User: The target is a YCII-related domain-containing protein.

Target sequence: MKYVILIHSNPQPWGHPTGDYLAEYQDLTQEQRDAIDSDFEKLLGQMQERGELLGGEALGDPTSSKLYNWSSGEATSNDGPYAESNEHLAGFFTIDVESQDRAEEVAAGFAGPGETVELRPIMG

Starting binder sequence: SIRNHHLRRMKMALKVLAENLKQRIAEGERNGSLTEAEIAELEEQLARAQAQIEAIEEEYRRNQ

Here is the predicted structure of the unmutated complex.
């Protein structure tokens, strides 16, 4: 069963460590941060053993994007990022898993503090 | 450092993807289960994953 995992976040600046980390991480102890990292490492080890991670891309800065929409019989362009959100698509991974329950477990494990992870079935 | 957790997690996942792609290419070449075009597509995906891992590591070096 194939799904896409879409990772949304709002790092400031994009792709760089800010002088200040995401607010959600600032409220965590070092032990909590270590546990989050350890859990993700375990998940990735399981996924490697099972061959579940099929593809993916890390995306560049949303301010480098362009938007195209159809208007009055033609496509027109505007500068990005896609509006109306304080989070932007940072990357995605495609997965192949045995069940929907496993897909949900994987997606939950990809969700770190300050990120929103969307799990969507791939059509087909 | 806590400053790049999303980039670190992304890099961890990309390394696992790169390993999976290497294994699929090697198996496809060994048993003939993949066409040359399919192998070339997987090799392109592997090269992109490796380039993104390096780009993330360069960002870490810039922000030390």
């Amino acid at each position: 069963m194939k799904y896409v995992i879409l990772i949304h976040s709002n790092p400031q600046p994009w792709g760089h460590p800010t002088g200040d980390y995401l607010a959600e991480y600032q409220d965590l102890t070092q032990e909590q941060r270590d546990a989050i990292d350890s859990d993700f490492e375990k998940l990735l080890g399981q996924m490697q053993e099972r061959g579940e991670l099929l593809g993916g891309e890390a995306l560049g800065d949303p301010t480098s994007s362009k938007l195209y929409n159809w208007s009055s019989g033609e496509a027109t362009s505007n500068d990005g990022p896609y509006a109306e959100s304080n989070e932007h698509l940072a990357g995605f991974f495609t997965i192949d898993v045995e069940s929907q329950d496993r897909a949900e477990e994987v997606a939950a494990g990809f969700a770190g503090p300050g990120e929103t992870v969307e799990l969507r079935p791939i059509m087909g | 450092s806590i400053r790049n957790h999303h980039l670190r997690r992304m890099k961890m996942a990309l390394k696992v993807l790169a390993e999976n792609l290497k294994q699929r290419i090697a198996e496809g070449e060994r048993n003939g289960s993949l066409t040359e075009a399919e192998i070339a597509e997987l090799e392109e995906q592997l090269a992109r994953a490796q380039a993104q891992i390096e780009a993330i590591e360069e960002e870490y070096r810039r922000n030390q």

All structures and binding effects discussed here are predicted by computation, not measured in a laboratory.

What happens when binder Leu17 changes to Lys?

Model: This substitution is predicted to be strongly deleterious. Leu17, on the binder's first helix, rests against target Leu53, Leu54, Gly55 and Gly56. With Lys there is no reliable bound model, plausibly because a charge suits this nonpolar patch poorly. The starting binder remains the template, the best design so far and the basis for the next.

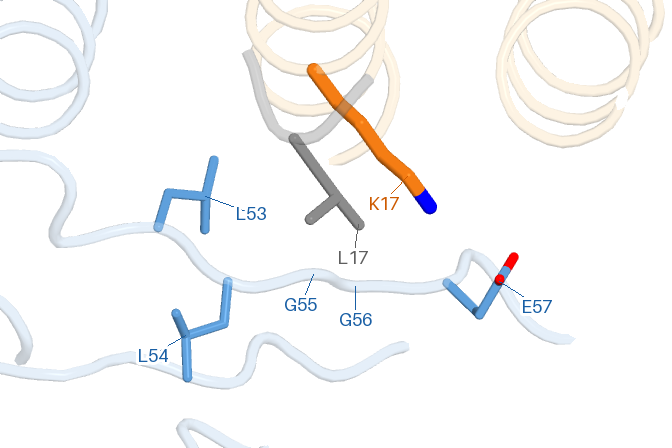
Binder Leu17 (gray) to Lys (orange), with target Leu53, Leu54, Gly55, Gly56 and Glu57 in blue. In every panel, a dashed line is a polar contact in that particular model; only those that persist from model to model count as bonds in the text.

User: What about Glu19 to Lys in the binder?

Model: It is predicted to be neutral, so the template stays. Glu19, on the first helix, only grazes target Gln48. Lys makes fuller contact with it, and binder Asn63 gains contact with target His16. Tolerance of a charge reversal suggests that the position is peripheral.

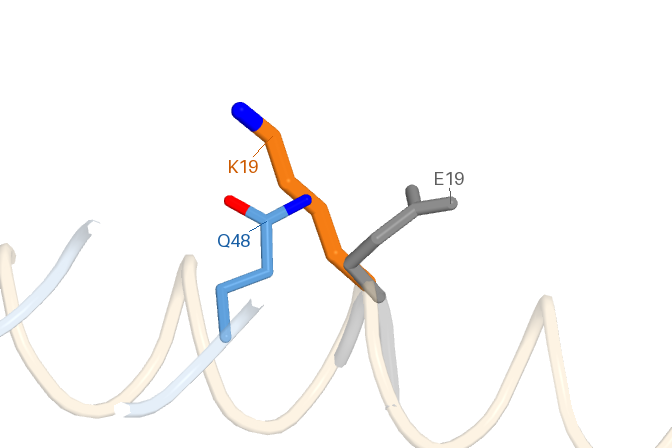
Binder Glu19 to Lys, beside target Gln48.

User: How does binder Met12 to Ile fare?

Model: The change is predicted to be deleterious and is dropped. Met12 reaches from the first helix to target Phe40, Glu41 and Leu44, whereas Ile misses Phe40. Binder Ile2 and Leu17 also lose target Arg33 and Leu54, respectively. Long, flexible Met probably spans this target helix better than a shorter, branched residue.

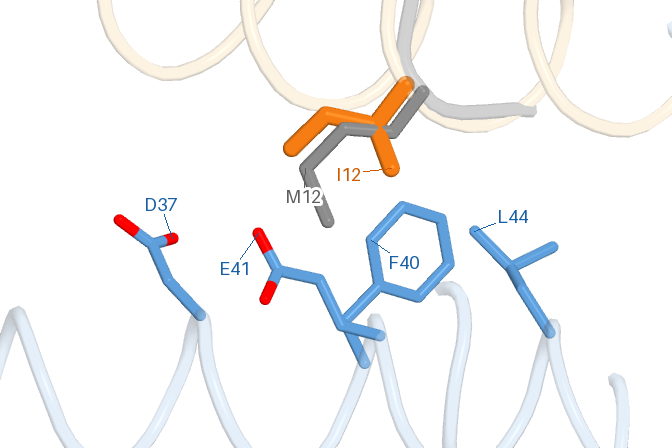
Binder Met12 to Ile, with target Asp37, Phe40, Glu41 and Leu44.

User: And Gln52 to Lys, on the binder's second helix?

Model: That is predicted to be deleterious, so Gln stays. Its amide hydrogen-bonds to target Glu57 and the backbone of Ala58. The Lys design cannot be placed on the target with confidence. Although Lys could complement the acid, it cannot both donate and accept hydrogen bonds as an amide does, which may matter along this strand.

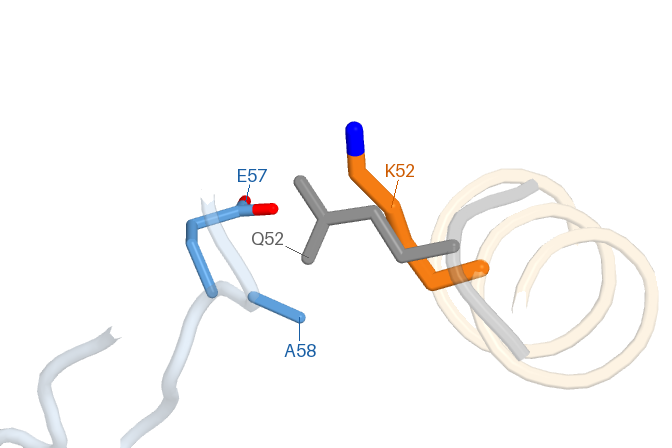
Binder Gln52 to Lys, with target Glu57 and Ala58.

User: What does Gln45 to Ser do on the same helix?

Model: The effect is predicted to be neutral, and the template keeps Gln. It merely brushes target Leu54, and Ser makes no lasting contact, so there seems to be little to lose.

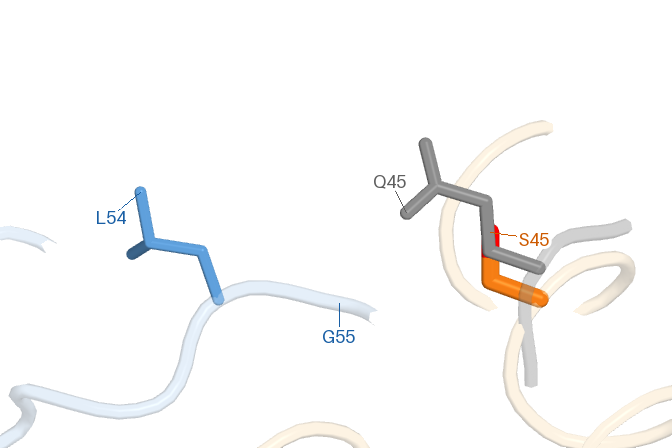
Binder Gln45 to Ser, near target Leu54 and Gly55.

User: What about binder Tyr60 to Leu?

Model: This is predicted to be beneficial, and the design becomes the template. Neither residue, late in the second helix, has a stable contact with the target. Elsewhere, binder Ile2 and His5 gain target Pro113, while Ile2 loses target Arg33 and binder Arg8 loses its salt bridge to target Asp37. The helices may settle differently, but the contacts do not clearly explain the gain.

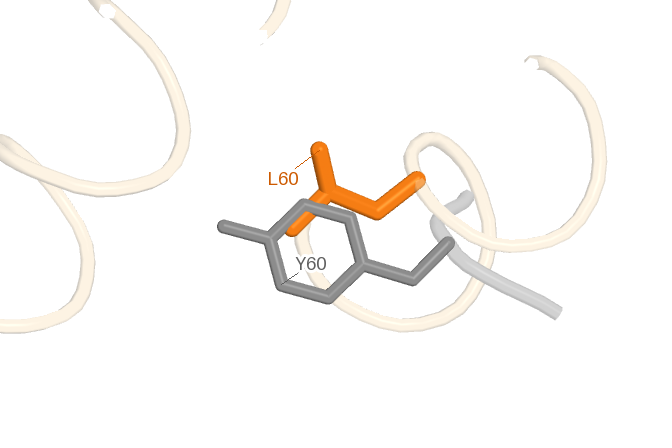
Binder Tyr60 to Leu, with no target residue close enough to draw.

User: How does binder Arg9 to Lys compare?

Model: It is predicted to be deleterious, so Arg stays. From the first helix, Arg9 lies against target Phe40, hydrogen-bonds to the backbones of Gly109 and Phe110, and forms a salt bridge with Glu115. Lys keeps all but the Gly109 bond. Nearby, binder Ile2 and His5 lose target Pro113, and binder His6 trades packing against target Glu115 for Ala90. Arg's broad guanidinium group probably bridges backbone carbonyls better than a single amine.

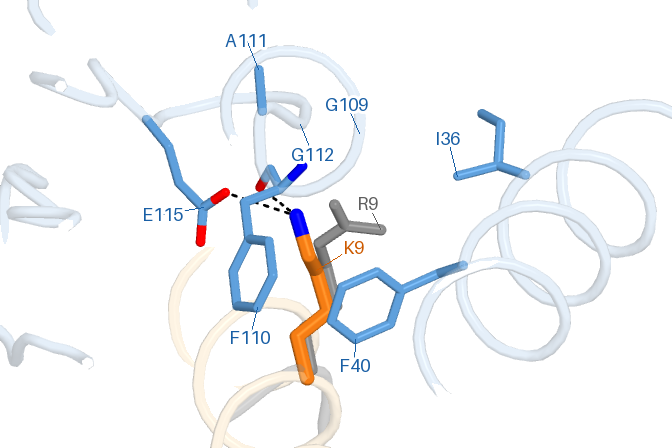
Binder Arg9 to Lys, with target residues including Phe40, Gly109, Phe110 and Glu115.

User: What if the binder takes Ile2 to Leu and His6 to Gln together?

Model: The pair is predicted to be beneficial, and both enter the template. Near the start of the first helix, Leu2 keeps target Tyr25 and Pro113 and exchanges Leu22 for Tyr21. His6 touches target Gly114 and Glu115, hydrogen-bonding to the latter. Gln6 still touches Glu115 but bonds to the Pro113 backbone. Binder His5 also gains a hydrogen bond to target Asp37. The new bonds may help, but neither substitution can be credited alone.

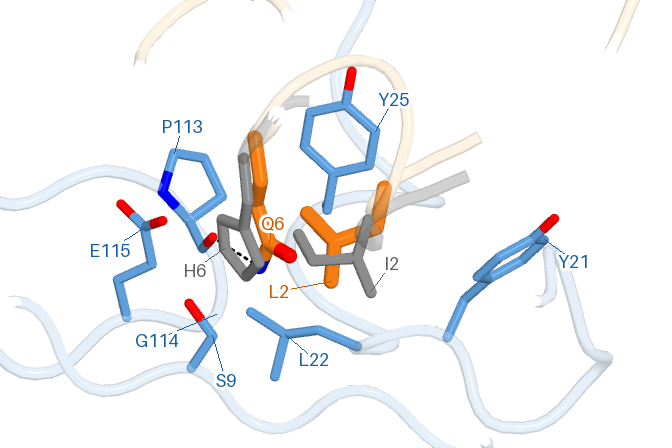
Binder Ile2 to Leu and His6 to Gln, with target residues including Tyr21, Tyr25, Pro113 and Glu115.

User: And binder Val16 to Glu?

Model: This one is predicted to be neutral and is not carried forward. Val16, midway along the first helix, contacts target Leu44, Gln48 and Leu53, while Glu keeps only Leu44. Binder Arg9 gains target Gly112, but binder Arg3, Ala13 and Leu17 lose some packing. The contacts do not explain why these losses are tolerated.

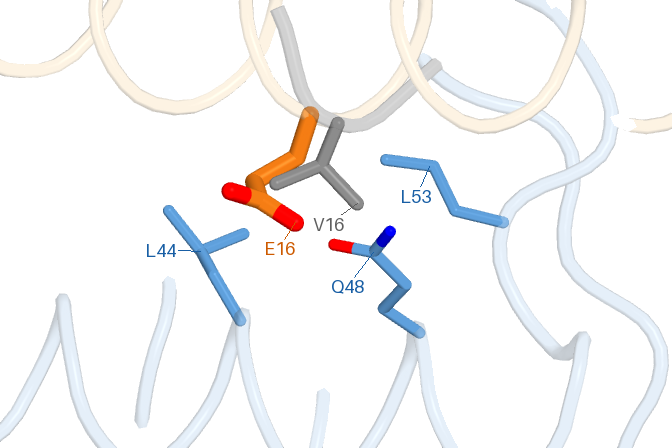
Binder Val16 to Glu, with target Leu44, Gln48 and Leu53.

User: What follows from binder Ala13 to Val?

Model: Val is predicted to be deleterious, so Ala remains. Ala13 faces target Phe93 and Phe110 from the first helix, and Val adds Phe40 and Leu44. However, binder Arg3 loses target Trp14 and Gly15, and binder His5 switches its hydrogen bond from target Asp37 to Tyr25. Extra bulk in this tight spot may nudge the helix out of place.

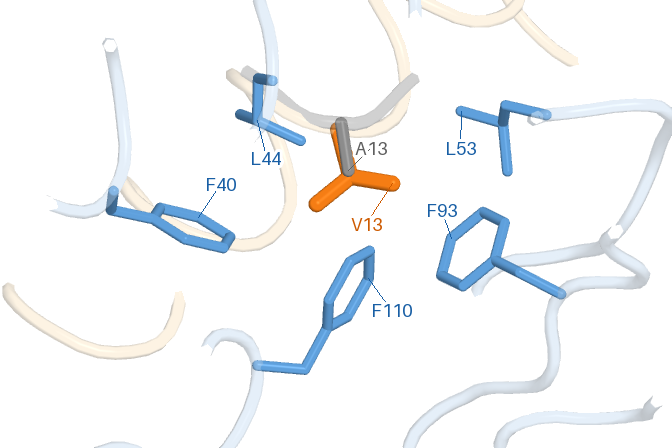
Binder Ala13 to Val, among target Phe40, Leu44, Leu53, Phe93 and Phe110.

User: How about a binder with both Arg9 to Val and Glu19 to Gln?

Model: The combination is predicted to be strongly deleterious, and neither is kept. In the template, Arg9 engages target Phe40 and the Gly109 and Phe110 backbones, and Glu19 touches target Gln48. The new design has no dependable bound arrangement. Val's side chain cannot hydrogen-bond, and position 19 tolerates Lys, so losing Arg is the likelier cause, though this design does not isolate it.

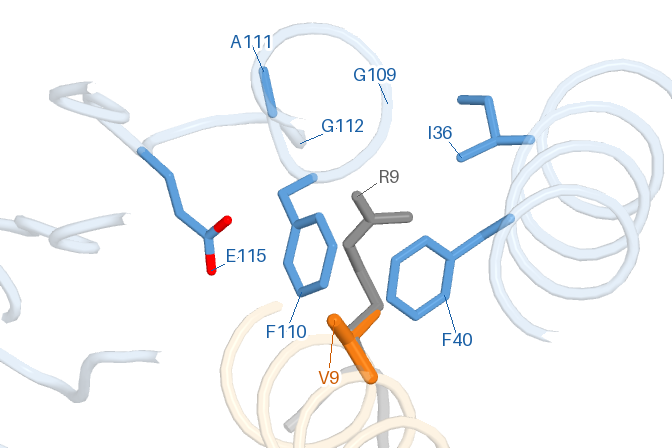
Binder Arg9 to Val, with target residues including Phe40, Gly109 and Phe110.

User: What does binder Met10 to His do?

Model: It is predicted to be deleterious, leaving the template unchanged. Met10, on the first helix, lies on target strand residues Ala58 and Phe93. His keeps both and adds Gly91, while binder Arg48 loses its packing against target Glu57. A rigid, polar ring probably suits this hydrophobic surface less well.

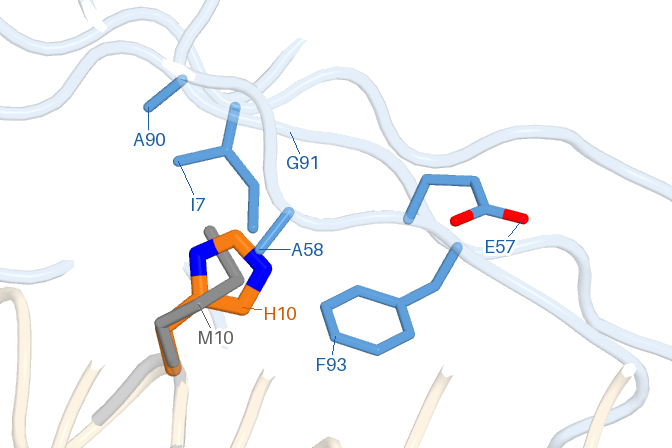
Binder Met10 to His, with target residues including Glu57, Ala58, Gly91 and Phe93.

User: And binder Gln6 to Asn?

Model: The shorter amide is predicted to be deleterious, so Gln stays. Asn still touches target Glu115 but loses the hydrogen bond to the Pro113 backbone. With one methylene fewer, it probably cannot reach that part of the loop.

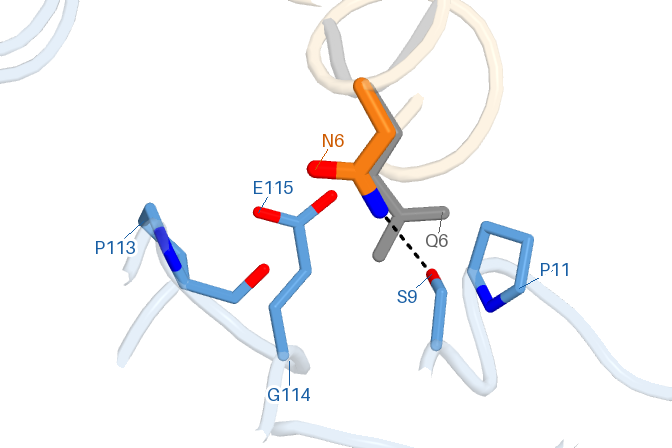
Binder Gln6 to Asn, with target Ser9, Pro11, Pro113, Gly114 and Glu115.

User: How does binder Leu14 to Gly fare?

Model: This substitution is predicted to be strongly deleterious and is dropped. Leu14 leans on target Phe93, whereas Gly makes no persistent contact. Other contacts rearrange too: binder Gln6 bonds to target Glu115 instead of Pro113, and binder Ala13 loses target Phe110. Gly likely both removes hydrophobic packing and loosens the first helix.

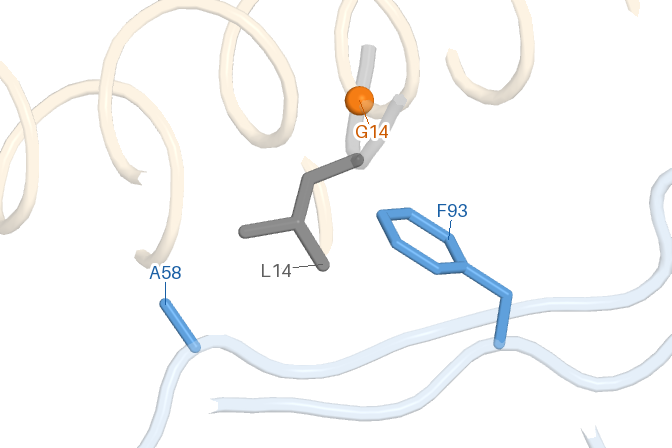
Binder Leu14 to Gly, with target Ala58 and Phe93.

User: What about binder Asn20 to Leu?

Model: Leu is predicted to be beneficial and joins the template. Asn20, late in the first helix, only skims target Gly51, Leu53 and Leu54, while Leu settles against Gln48, Gly51 and Leu53. Binder Arg24 moves its hydrogen bonding from the backbone of target Leu54 to those of Gly51 and Leu53, and binder Leu17 loses target Leu54 and Gly56. Better nonpolar packing and the repositioned Arg plausibly outweigh those losses.

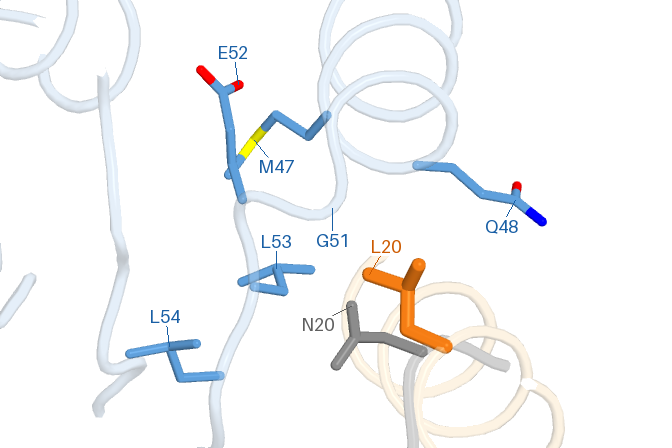
Binder Asn20 to Leu, with target residues including Gln48, Gly51, Leu53 and Leu54.

User: What happens with binder Arg24 to Glu?

Model: The swap is predicted to be deleterious, so Arg stays. Arg24 bonds from the first helix to the backbones of target Gly51 and Leu53, but Glu holds no contact. The likely reason is that a carboxylate cannot donate hydrogen bonds to carbonyls.

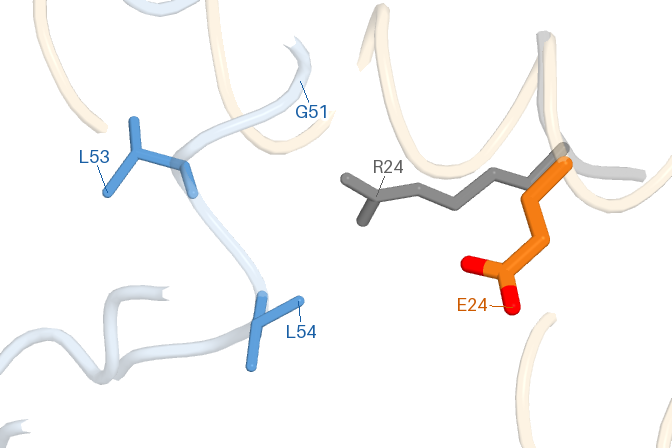
Binder Arg24 to Glu, with target Gly51, Leu53 and Leu54.

User: Which design is best overall?

Model: It is the template carrying Ile2 to Leu, His6 to Gln, Asn20 to Leu and Tyr60 to Leu. Together these are predicted to be strongly beneficial relative to the start, and the interface is modelled with confidence.

Final binder sequence: SLRNHQLRRMKMALKVLAELLKQRIAEGERNGSLTEAEIAELEEQLARAQAQIEAIEEELRRNQ

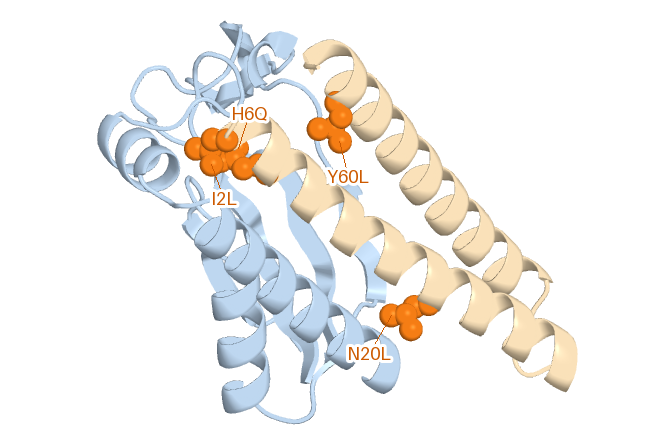
The final complex, with the target pale blue, the binder pale orange and side chains that differ from the start as orange spheres.

User: What does this target want from a binder?

Model: The predictions favor a helix with a fitted hydrophobic face. Binder Met10 and Leu14 cover target Phe93, binder Met12 reaches target Phe40, and small Ala13 fits against target Phe93 and Phe110. Binder Leu17 and Leu20 extend that face around target Leu53.

They also favor long polar side chains that reach the target's backbone: binder Gln6 to target Pro113, Arg9 to Gly109 and Phe110, Arg24 to Gly51 and Leu53, and Gln52 to Ala58. Binder Gln52 and Arg48 also engage target Glu57. Binder Leu60 is favored without direct contact, and Leu2 is supported only alongside Gln6.

Binder positions 16, 19 and 45 tolerate the single substitutions tried. The predictions argue against Lys at 17 or 52, Gly at 14, His at 10, beta-branched residues at 12 or 13, a shorter amide at 6, and replacing Arg at 9 or 24.